Sequence edits to a minibinder against a bacterial acetyltransferase

The target was the bacterial [ribosomal protein bS18]-alanine N-acetyltransferase.

Target sequence: MEIQDIPGVLIIERVSFPSPWSENIFREEIQSLLCRCLVATINDHVVGYIDFSVVWDEIHLRNIAVHPACRKNGIASMLLTHMMVTTSNKGAQWATLEVRRSNVGAIKLYEKFGFVLTGIRPLYYRDTREDALIMWADLTKKPRNAEL

Starting binder sequence: QDFDLAELARLESDDDILRFFRSQYAKAPGQTEDEFAAALQRRAENDPRLRAIVKRFIRAYTREKQEEYGPKV

Backbone model:
């Protein structure tokens, strides 16, 4: 993700979340030495993005979204696969995330990638007053969807 | 900077860890907090005694940033 990608990222962010990140937040994430931001493009148009932090053996998924018109075309799966494979090749062992309890579609996607429920953060999402599910994946195991 | 290992061993919560390393950041002028955290990770890479506590700091630091931004996924 480069600074010039931010307008396309914001279009997706604003339609994907109740409390979208600002332009300045994406600028900070791109410039961070602790985070990695990637875009998926079709014909130079941003159709999805992923943002994750890395600390040695541990990865934290911070943001992922796909343009509504491009959903169910495997773009989110491609972004997750890229994160998990590239970080595992560099020695990462664990990935973790928080997800809205109501986001059944995302939970099912994460379960296919080997994420398992480990805990709950009560009222973590202040915008909707909703609990977060805490999920973890072992990056040394192949994704379970690859076995299907 | 040299850290007091006895003080580090007493840090129990994420808030205590954040507060400790932010006090160390305040003594290190001329860098951003993100640059301080990244430099701390590099310093601790080859020090097993620091590695565990620094991992907890960076995890807590990046999570606090996400919570301030509005958590997503």
């Amino acid at each position: 993700m480069e600074i010039q990608d931010i307008p396309g990222v914001l279009i997706i962010e604003r339609v994907s979340f109740p409390s979208p990140w600002s332009e300045n937040i994406f600028r900070e994430e791109i410039q961070s030495l602790l985070c990695r931001c990637l875009v998926a493009t079709i014909n130079d148009h941003v159709v999805g993005y992923i943002d994750f932090s890395v600390v040695w053996d541990e990865i934290h998924l911070r943001n992922i979204a796909v343009h509504p018109a491009c959903r169910k075309n495997g773009i989110a799966s491609m972004l997750l696969t890229h994160m998990m494979v590239t970080t595992s090749n560099k020695g990462a062992q664990w990935a973790t995330l928080e997800v809205r309890r109501s986001n059944v579609g995302a939970i099912k996607l994460y379960e296919k990638f080997g994420f398992v429920l480990t805990g709950i953060r009560p009222l973590y999402y202040r915008d909707t007053r909703e609990d977060a599910l805490i999920m973890w994946a072992d990056l040394t195991k192949k994704p379970r969807n690859a076995e299907l | 900077q040299d850290f007091d290992l006895a003080e580090l061993a007493r840090l129990e919560s994420d808030d205590d860890i954040l507060r400790f390393f932010r006090s160390q950041y305040a003594k290190a002028p001329g860098q951003t907090e993100d640059e301080f955290a990244a430099a701390l990770q590099r310093r601790a890479e080859n020090d097993p005694r620091l590695r565990a506590i620094v991992k907890r700091f960076i995890r807590a630091y990046t999570r606090e940033k996400q919570e301030e931004y509005g958590p997503k996924v």

All structures and effects on binding were computed rather than measured, each verdict resting on a structure prediction model's assessment of the interface.

Step 1. The edits E45D, K55M, E67Q and G70L were together predicted to be strongly deleterious, and the starting design remained the parent sequence. Binder Lys55, in helix 4, had formed salt bridges with target Asp57 and Glu58, which methionine cannot do. The variant could not be placed reliably on the target, so its contacts were unknown.

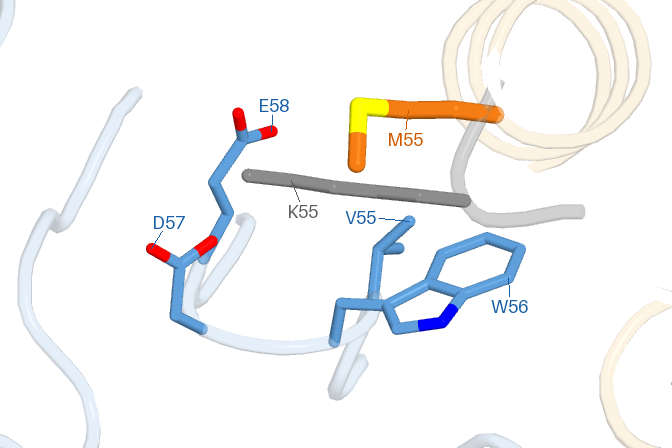
K55M, with the old side chain in gray, the new one in orange, and target Val55, Trp56, Asp57 and Glu58 in blue. Dashes in these pictures mark polar contacts in a single prediction; the description keeps to bonds found in a majority of the models.

Step 2. R51K, in helix 4, was predicted to be neutral and was not kept. Arginine and lysine both lay against target Trp56, suggesting that either long side chain could cover the indole ring.

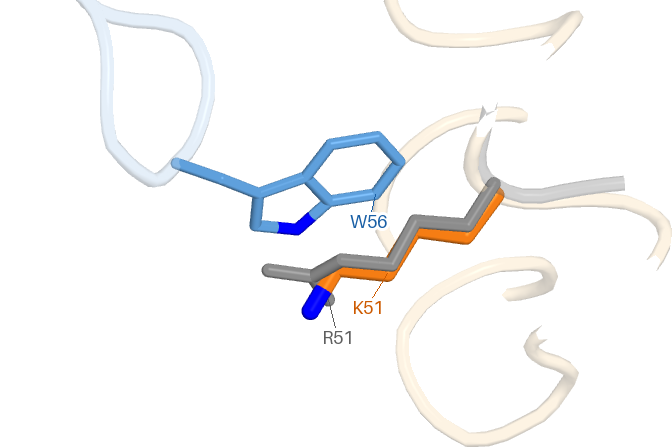
R51K beside target Trp56.

Step 3. K55M alone made the design less likely to bind, by the model, and was dropped. Methionine still touched target Trp56 but lost Val55 and the salt bridges to Asp57 and Glu58. Binder Ile58 and Thr62 also lost contact with target Leu34, so the charge pairing probably helped to seat helix 4.

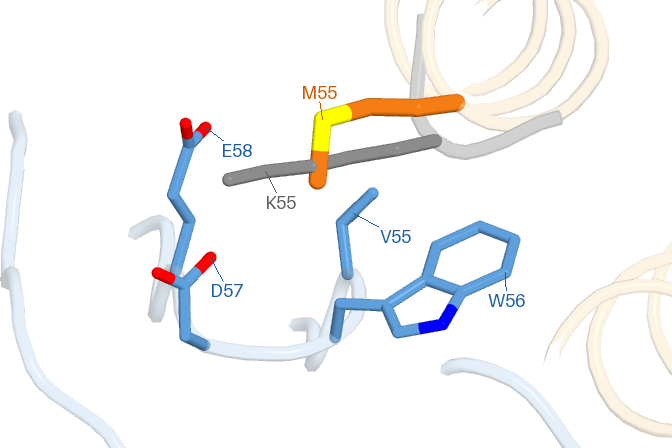
K55M with target Val55, Trp56, Asp57 and Glu58.

Step 4. Combining K55E, R59E, E67Q and G70I was predicted to be highly deleterious, and the parent sequence stood. No dependable complex emerged. Binder Lys55 and Arg59 had both paired with target Glu58, so glutamates there plausibly turned attraction into repulsion, although the other edits may have contributed.

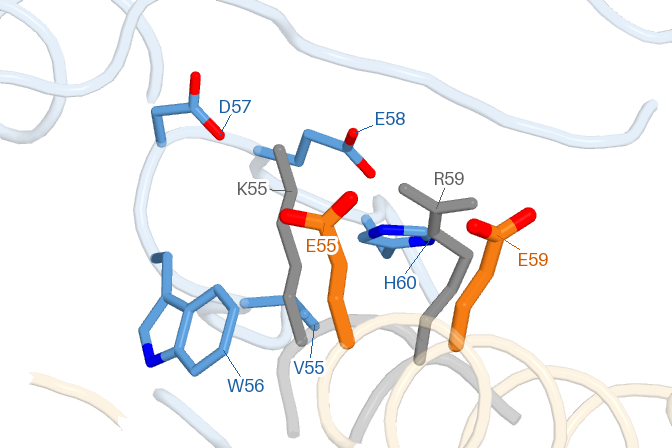
K55E and R59E near target Trp56, Asp57, Glu58 and His60.

Step 5. P71H, in the binder's C-terminal tail, was predicted to be deleterious and was discarded. Histidine preserved proline's contacts with target Tyr124 and Tyr125 and added a hydrogen bond to Tyr124. However, binder Glu67 parted from target Tyr124, and binder Thr62 from target Leu34 and Ser53. Proline's rigidity may have mattered more than the added bond.

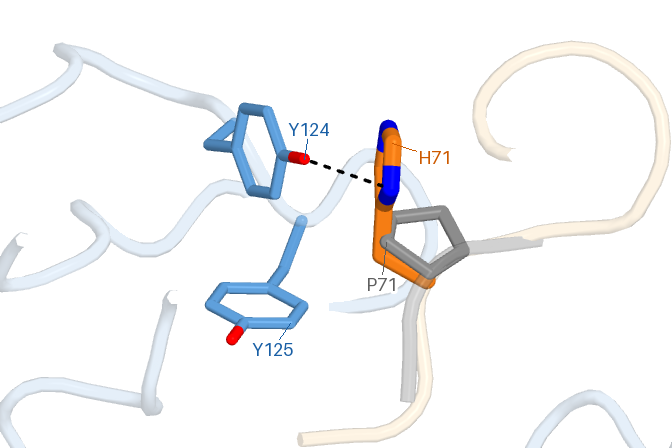
P71H with target Tyr124 and Tyr125.

Step 6. With D34Q, Q41N, A44G and G70A, the design was far less likely to bind, by the model, and none was retained. In the parent sequence, helix 3 had met target Ser32 and Leu33 through binder Asp34, and target Trp56 through binder Gln41 and Ala44. Binder Gly70 had made a backbone hydrogen bond to target Trp21. The variant's placement was too uncertain to show which change mattered.

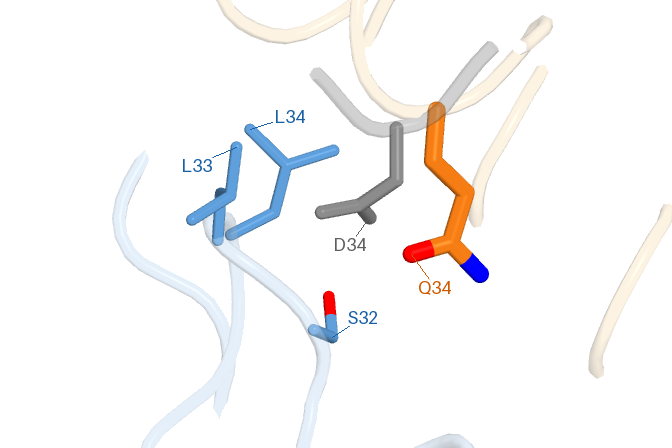
D34Q beside target Ser32, Leu33 and Leu34.

Step 7. The set D34T, Q41V, A44I and R63Q was predicted to be strongly deleterious and was rejected. Binder Thr34 lacked aspartate's hydrogen bonds to target Ser32 and the Leu33 backbone, and binder Lys55 lost its salt bridge to target Glu58. These losses may have outweighed new hydrogen bonds from binder Gln63 to target Glu98, Arg121 and Tyr124.

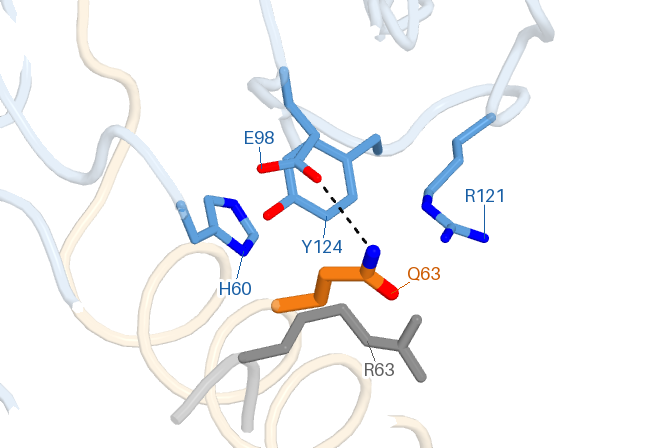
R63Q among target His60, Glu98, Arg121 and Tyr124.

Step 8. T62L, in helix 4, was predicted to be beneficial and entered the parent sequence. Like threonine, leucine touched target Leu34 and made a backbone hydrogen bond to target Arg62, though it gave up target Ser53. A larger, wholly nonpolar side chain probably made a better partner for Leu34.

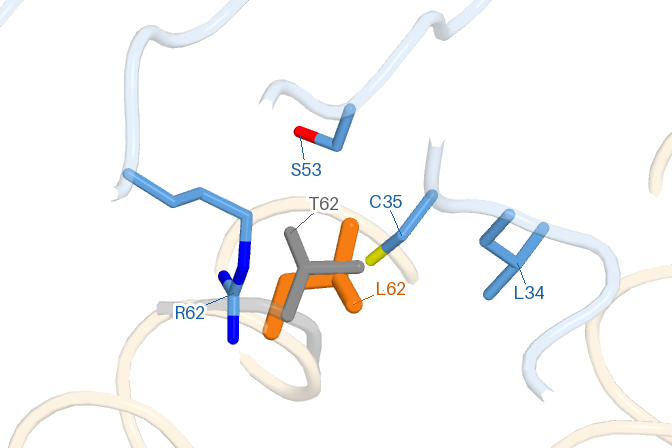
T62L with target Leu34, Cys35, Ser53 and Arg62.

Step 9. By the model, D34E, E35Q, R63K and K72I left the design much less likely to bind, and they were set aside. The first three largely preserved their contacts. In the tail, binder Ile72 stayed against target Phe17, Trp21 and Asn63 but lost lysine's salt bridge to Glu13 and hydrogen bond to the Ser19 backbone. That loss of polar bonding was a plausible cause, though never isolated.

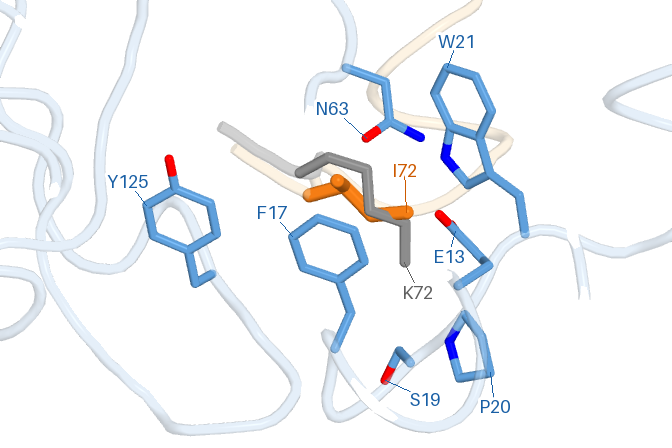
K72I among target Glu13, Phe17, Ser19, Trp21 and Asn63.

Step 10. Q41D, in helix 3, was predicted to be deleterious and was not adopted. Glutamine had rested against target Trp56, whereas aspartate scarcely reached it, and binder Val54 and Lys55 lost the ring too. A short, charged side chain seemed ill suited to this aromatic surface.

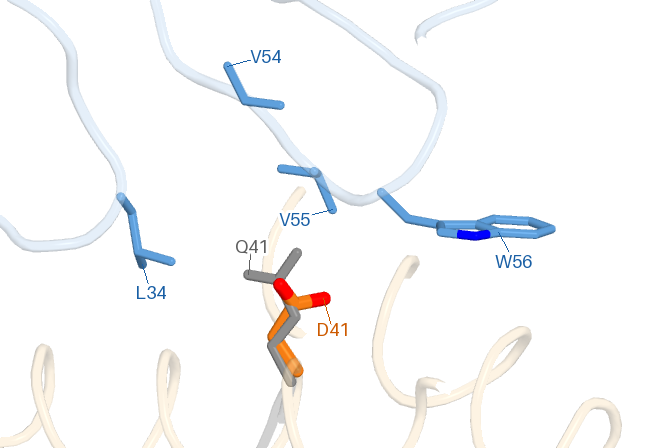
Q41D near target Leu34, Val54, Val55 and Trp56.

Step 11. R63Q, E67D, K72Q and V73L made the design more likely to bind, by the model, and all four joined the parent sequence. R63Q removed a positive charge near target Arg121, and binder Gln63 and Asp67 both hydrogen-bonded to target Tyr124. Binder Gln72 retained polar links to target Glu13 and Ser19, while binder Leu73 gained a main-chain hydrogen bond with target Arg100. The unedited binder Gln66 exchanged target Arg62 for Glu98 and Tyr124. The gain could not be assigned to any single edit.

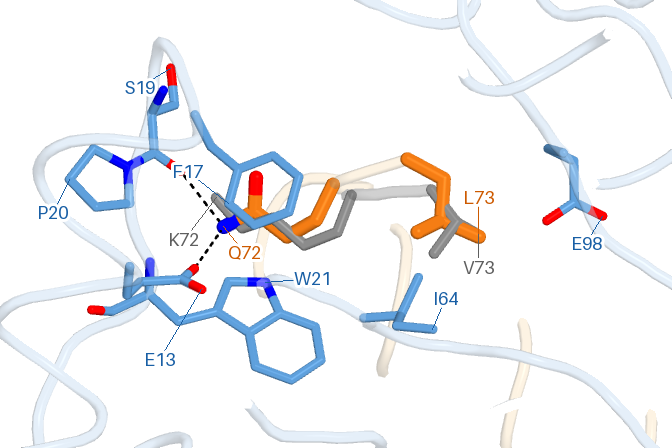
V73L and K72Q with target Glu13, Phe17, Ser19, Trp21, Ile64 and Glu98.

Step 12. D34Y, Q41F, K55V and Q66Y were predicted to be severely deleterious as a group, leaving the parent sequence unchanged. The model found no convincing arrangement of the complex. Removing binder Asp34 and Lys55, the polar partners of target Ser32 and Asp57 respectively, was one possible explanation.

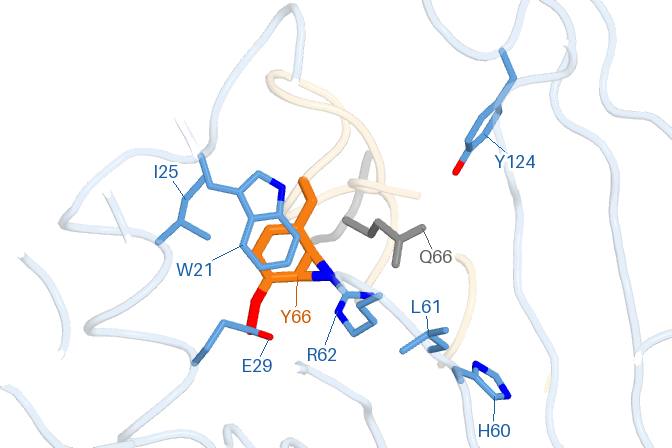
Q66Y near target Trp21, His60, Arg62 and Tyr124.

Step 13. After Q63R, Y69R, Q72K and L73V, the design was far less likely to bind, by the model, and the edits were dropped. Three reversed changes from step 11, returning a like charge beside target Arg121 and forfeiting the bond to target Arg100. Binder Arg69, in helix 4, formed salt bridges with target Glu28 and Glu29 but also approached target Arg62, where repulsion may have offset them.

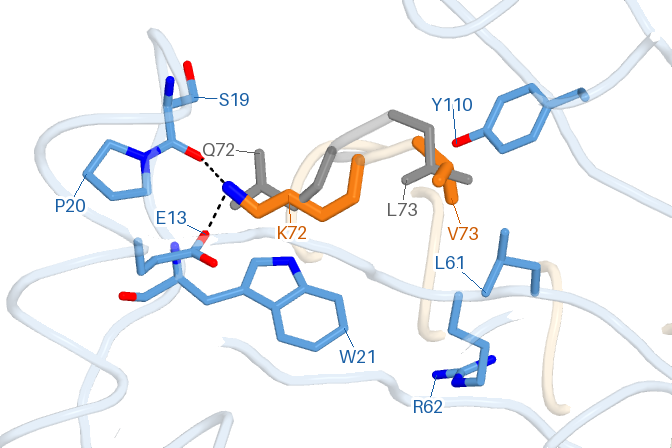
L73V and Q72K with target Glu13, Ser19, Trp21, Leu61 and Arg62.

Step 14. On its own, Q66Y in helix 4 was predicted to be neutral, and glutamine stayed. Tyrosine traded hydrogen bonds with target Glu98 and Tyr124 for contact with Trp21, His60 and Arg62, including a bond to the Arg62 backbone. The apparently even trade suggested that this edit alone had not caused the result of step 12.

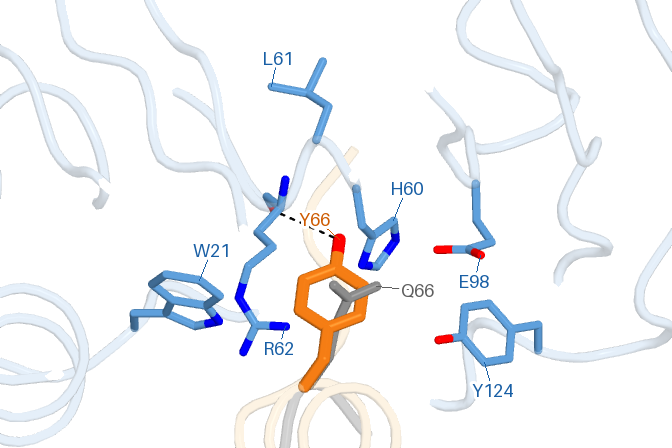
Q66Y among target Trp21, His60, Arg62, Glu98 and Tyr124.

Step 15. The combination of D34P, Y69H, P71G and Q72S was predicted to be strongly deleterious and was discarded. Binder Pro34 lost the hydrogen bonds to target Ser32 and Leu33, and binder His69 no longer reached target Glu28 or Glu29. In the binder's tail, Gly71 gave up close contact with target Tyr124 and Tyr125, and Ser72 lost target Ser19 and Asn63. The interface thus appeared to thin at every edited site.

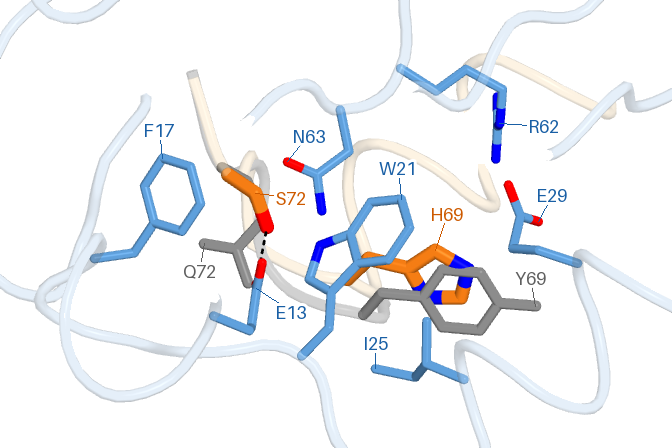
Q72S and Y69H with target Glu13, Phe17, Trp21, Ile25 and Glu29.

Step 16. Q41F, K55M, Q66W and P71I gave a design much less likely to bind, by the model, and were not carried forward. Binder Phe41 covered target Val55 and Trp56, and binder Trp66 and Ile71 both reached target Arg62. These contacts apparently failed to compensate for losses that included the salt bridges of binder Lys55 and the hydrogen bonds from binder Gln63 and Gln66 to target Tyr124.

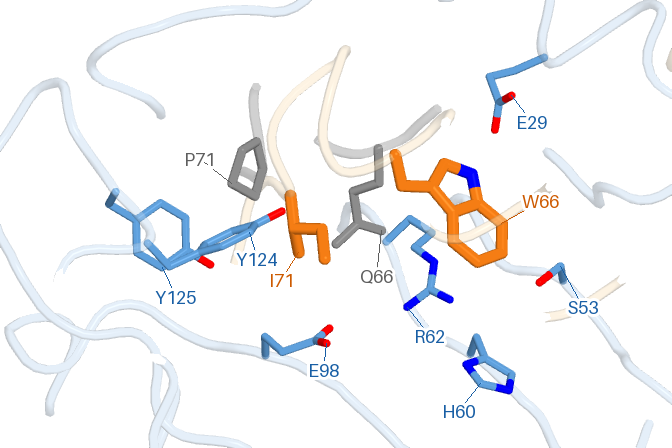
Q66W and P71I near target Ser53, His60, Arg62, Glu98, Tyr124 and Tyr125.

Step 17. Q66T left the design about as likely to bind, by the model, and the parent sequence was retained. Threonine hydrogen-bonded to target Arg62 instead of Glu98 and Tyr124, and binder Asp67 also let go of Tyr124. As in step 14, this position seemed able to change partners at little cost.

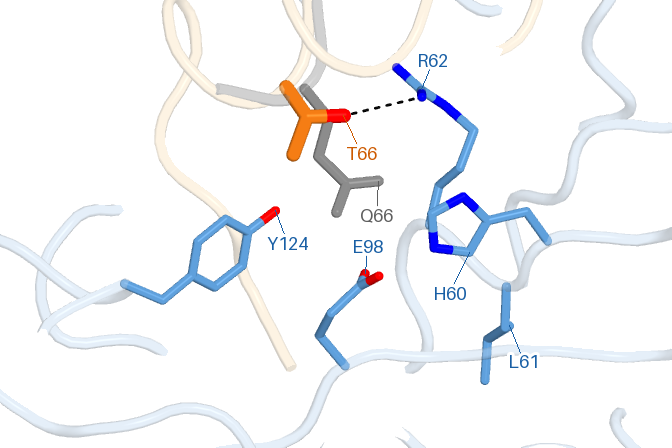
Q66T with target His60, Arg62, Glu98 and Tyr124.

Step 18. The single edit K55D was predicted to be highly deleterious and was rejected. Aspartate kept contact with target Trp56 but lost Val55 and the salt bridges to Asp57 and Glu58. The penalty exceeded that of methionine in step 3, albeit in a different parent sequence, consistent with repulsion being added to lost attraction.

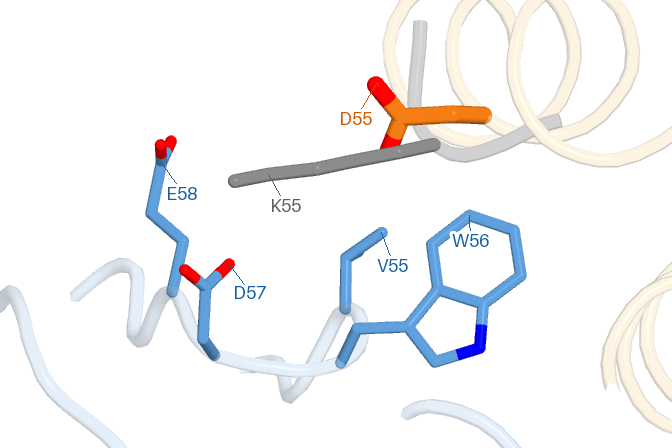
K55D beside target Val55, Trp56, Asp57 and Glu58.

Step 19. E12K was predicted to be neutral and was not kept. Neither residue at this binder loop position made lasting contact with the target. Elsewhere, binder Lys65 gained a salt bridge to target Glu29, while binder Tyr69 lost its hydrogen bond to target Glu28.

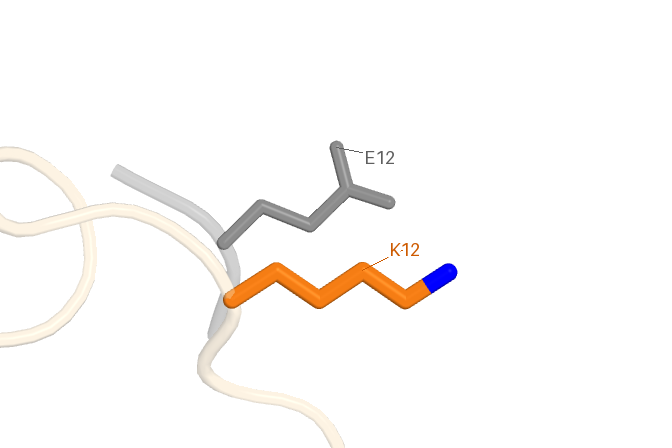
E12K, with no target residue near enough to be drawn.

The best design overall came from step 11. It carried T62L, R63Q, E67D, K72Q and V73L, had a confidently modelled interface, and was predicted to be more likely to bind than the starting design.

Final binder sequence: QDFDLAELARLESDDDILRFFRSQYAKAPGQTEDEFAAALQRRAENDPRLRAIVKRFIRAYLQEKQDEYGPQL

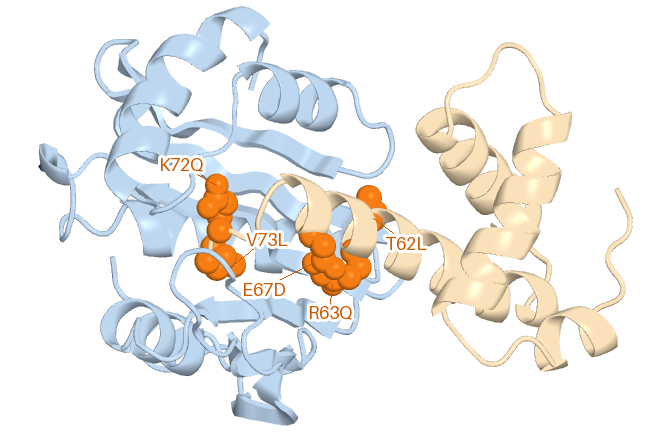
The final complex, with the target in pale blue, the binder in pale orange and the side chains that differ from the start as orange spheres.

The predictions most clearly favored a positive charge at binder position 55, facing target Asp57 and Glu58, and leucine over threonine at 62, against target Leu34. They also preferred glutamine to aspartate at 41, beside target Trp56, and proline to histidine at 71, against target Tyr124 and Tyr125. Binder positions 12, 51 and 66 tolerated the single edits tried.

Less certainly, because the edits came in groups, the predictions favored a hydrogen-bonding acid at binder position 34 near target Ser32, glutamine at 63 and aspartate at 67 near target Tyr124, and tyrosine at 69 across target Trp21, Ile25 and Glu29. In the tail, they favored a long polar side chain at 72, reaching target Glu13 and Ser19, and leucine at 73 against target Leu61. By the model, the changes to avoid were removing or reversing the charge at 55, placing a short acid beside target Trp56, and replacing several polar interface residues with hydrophobic ones at once.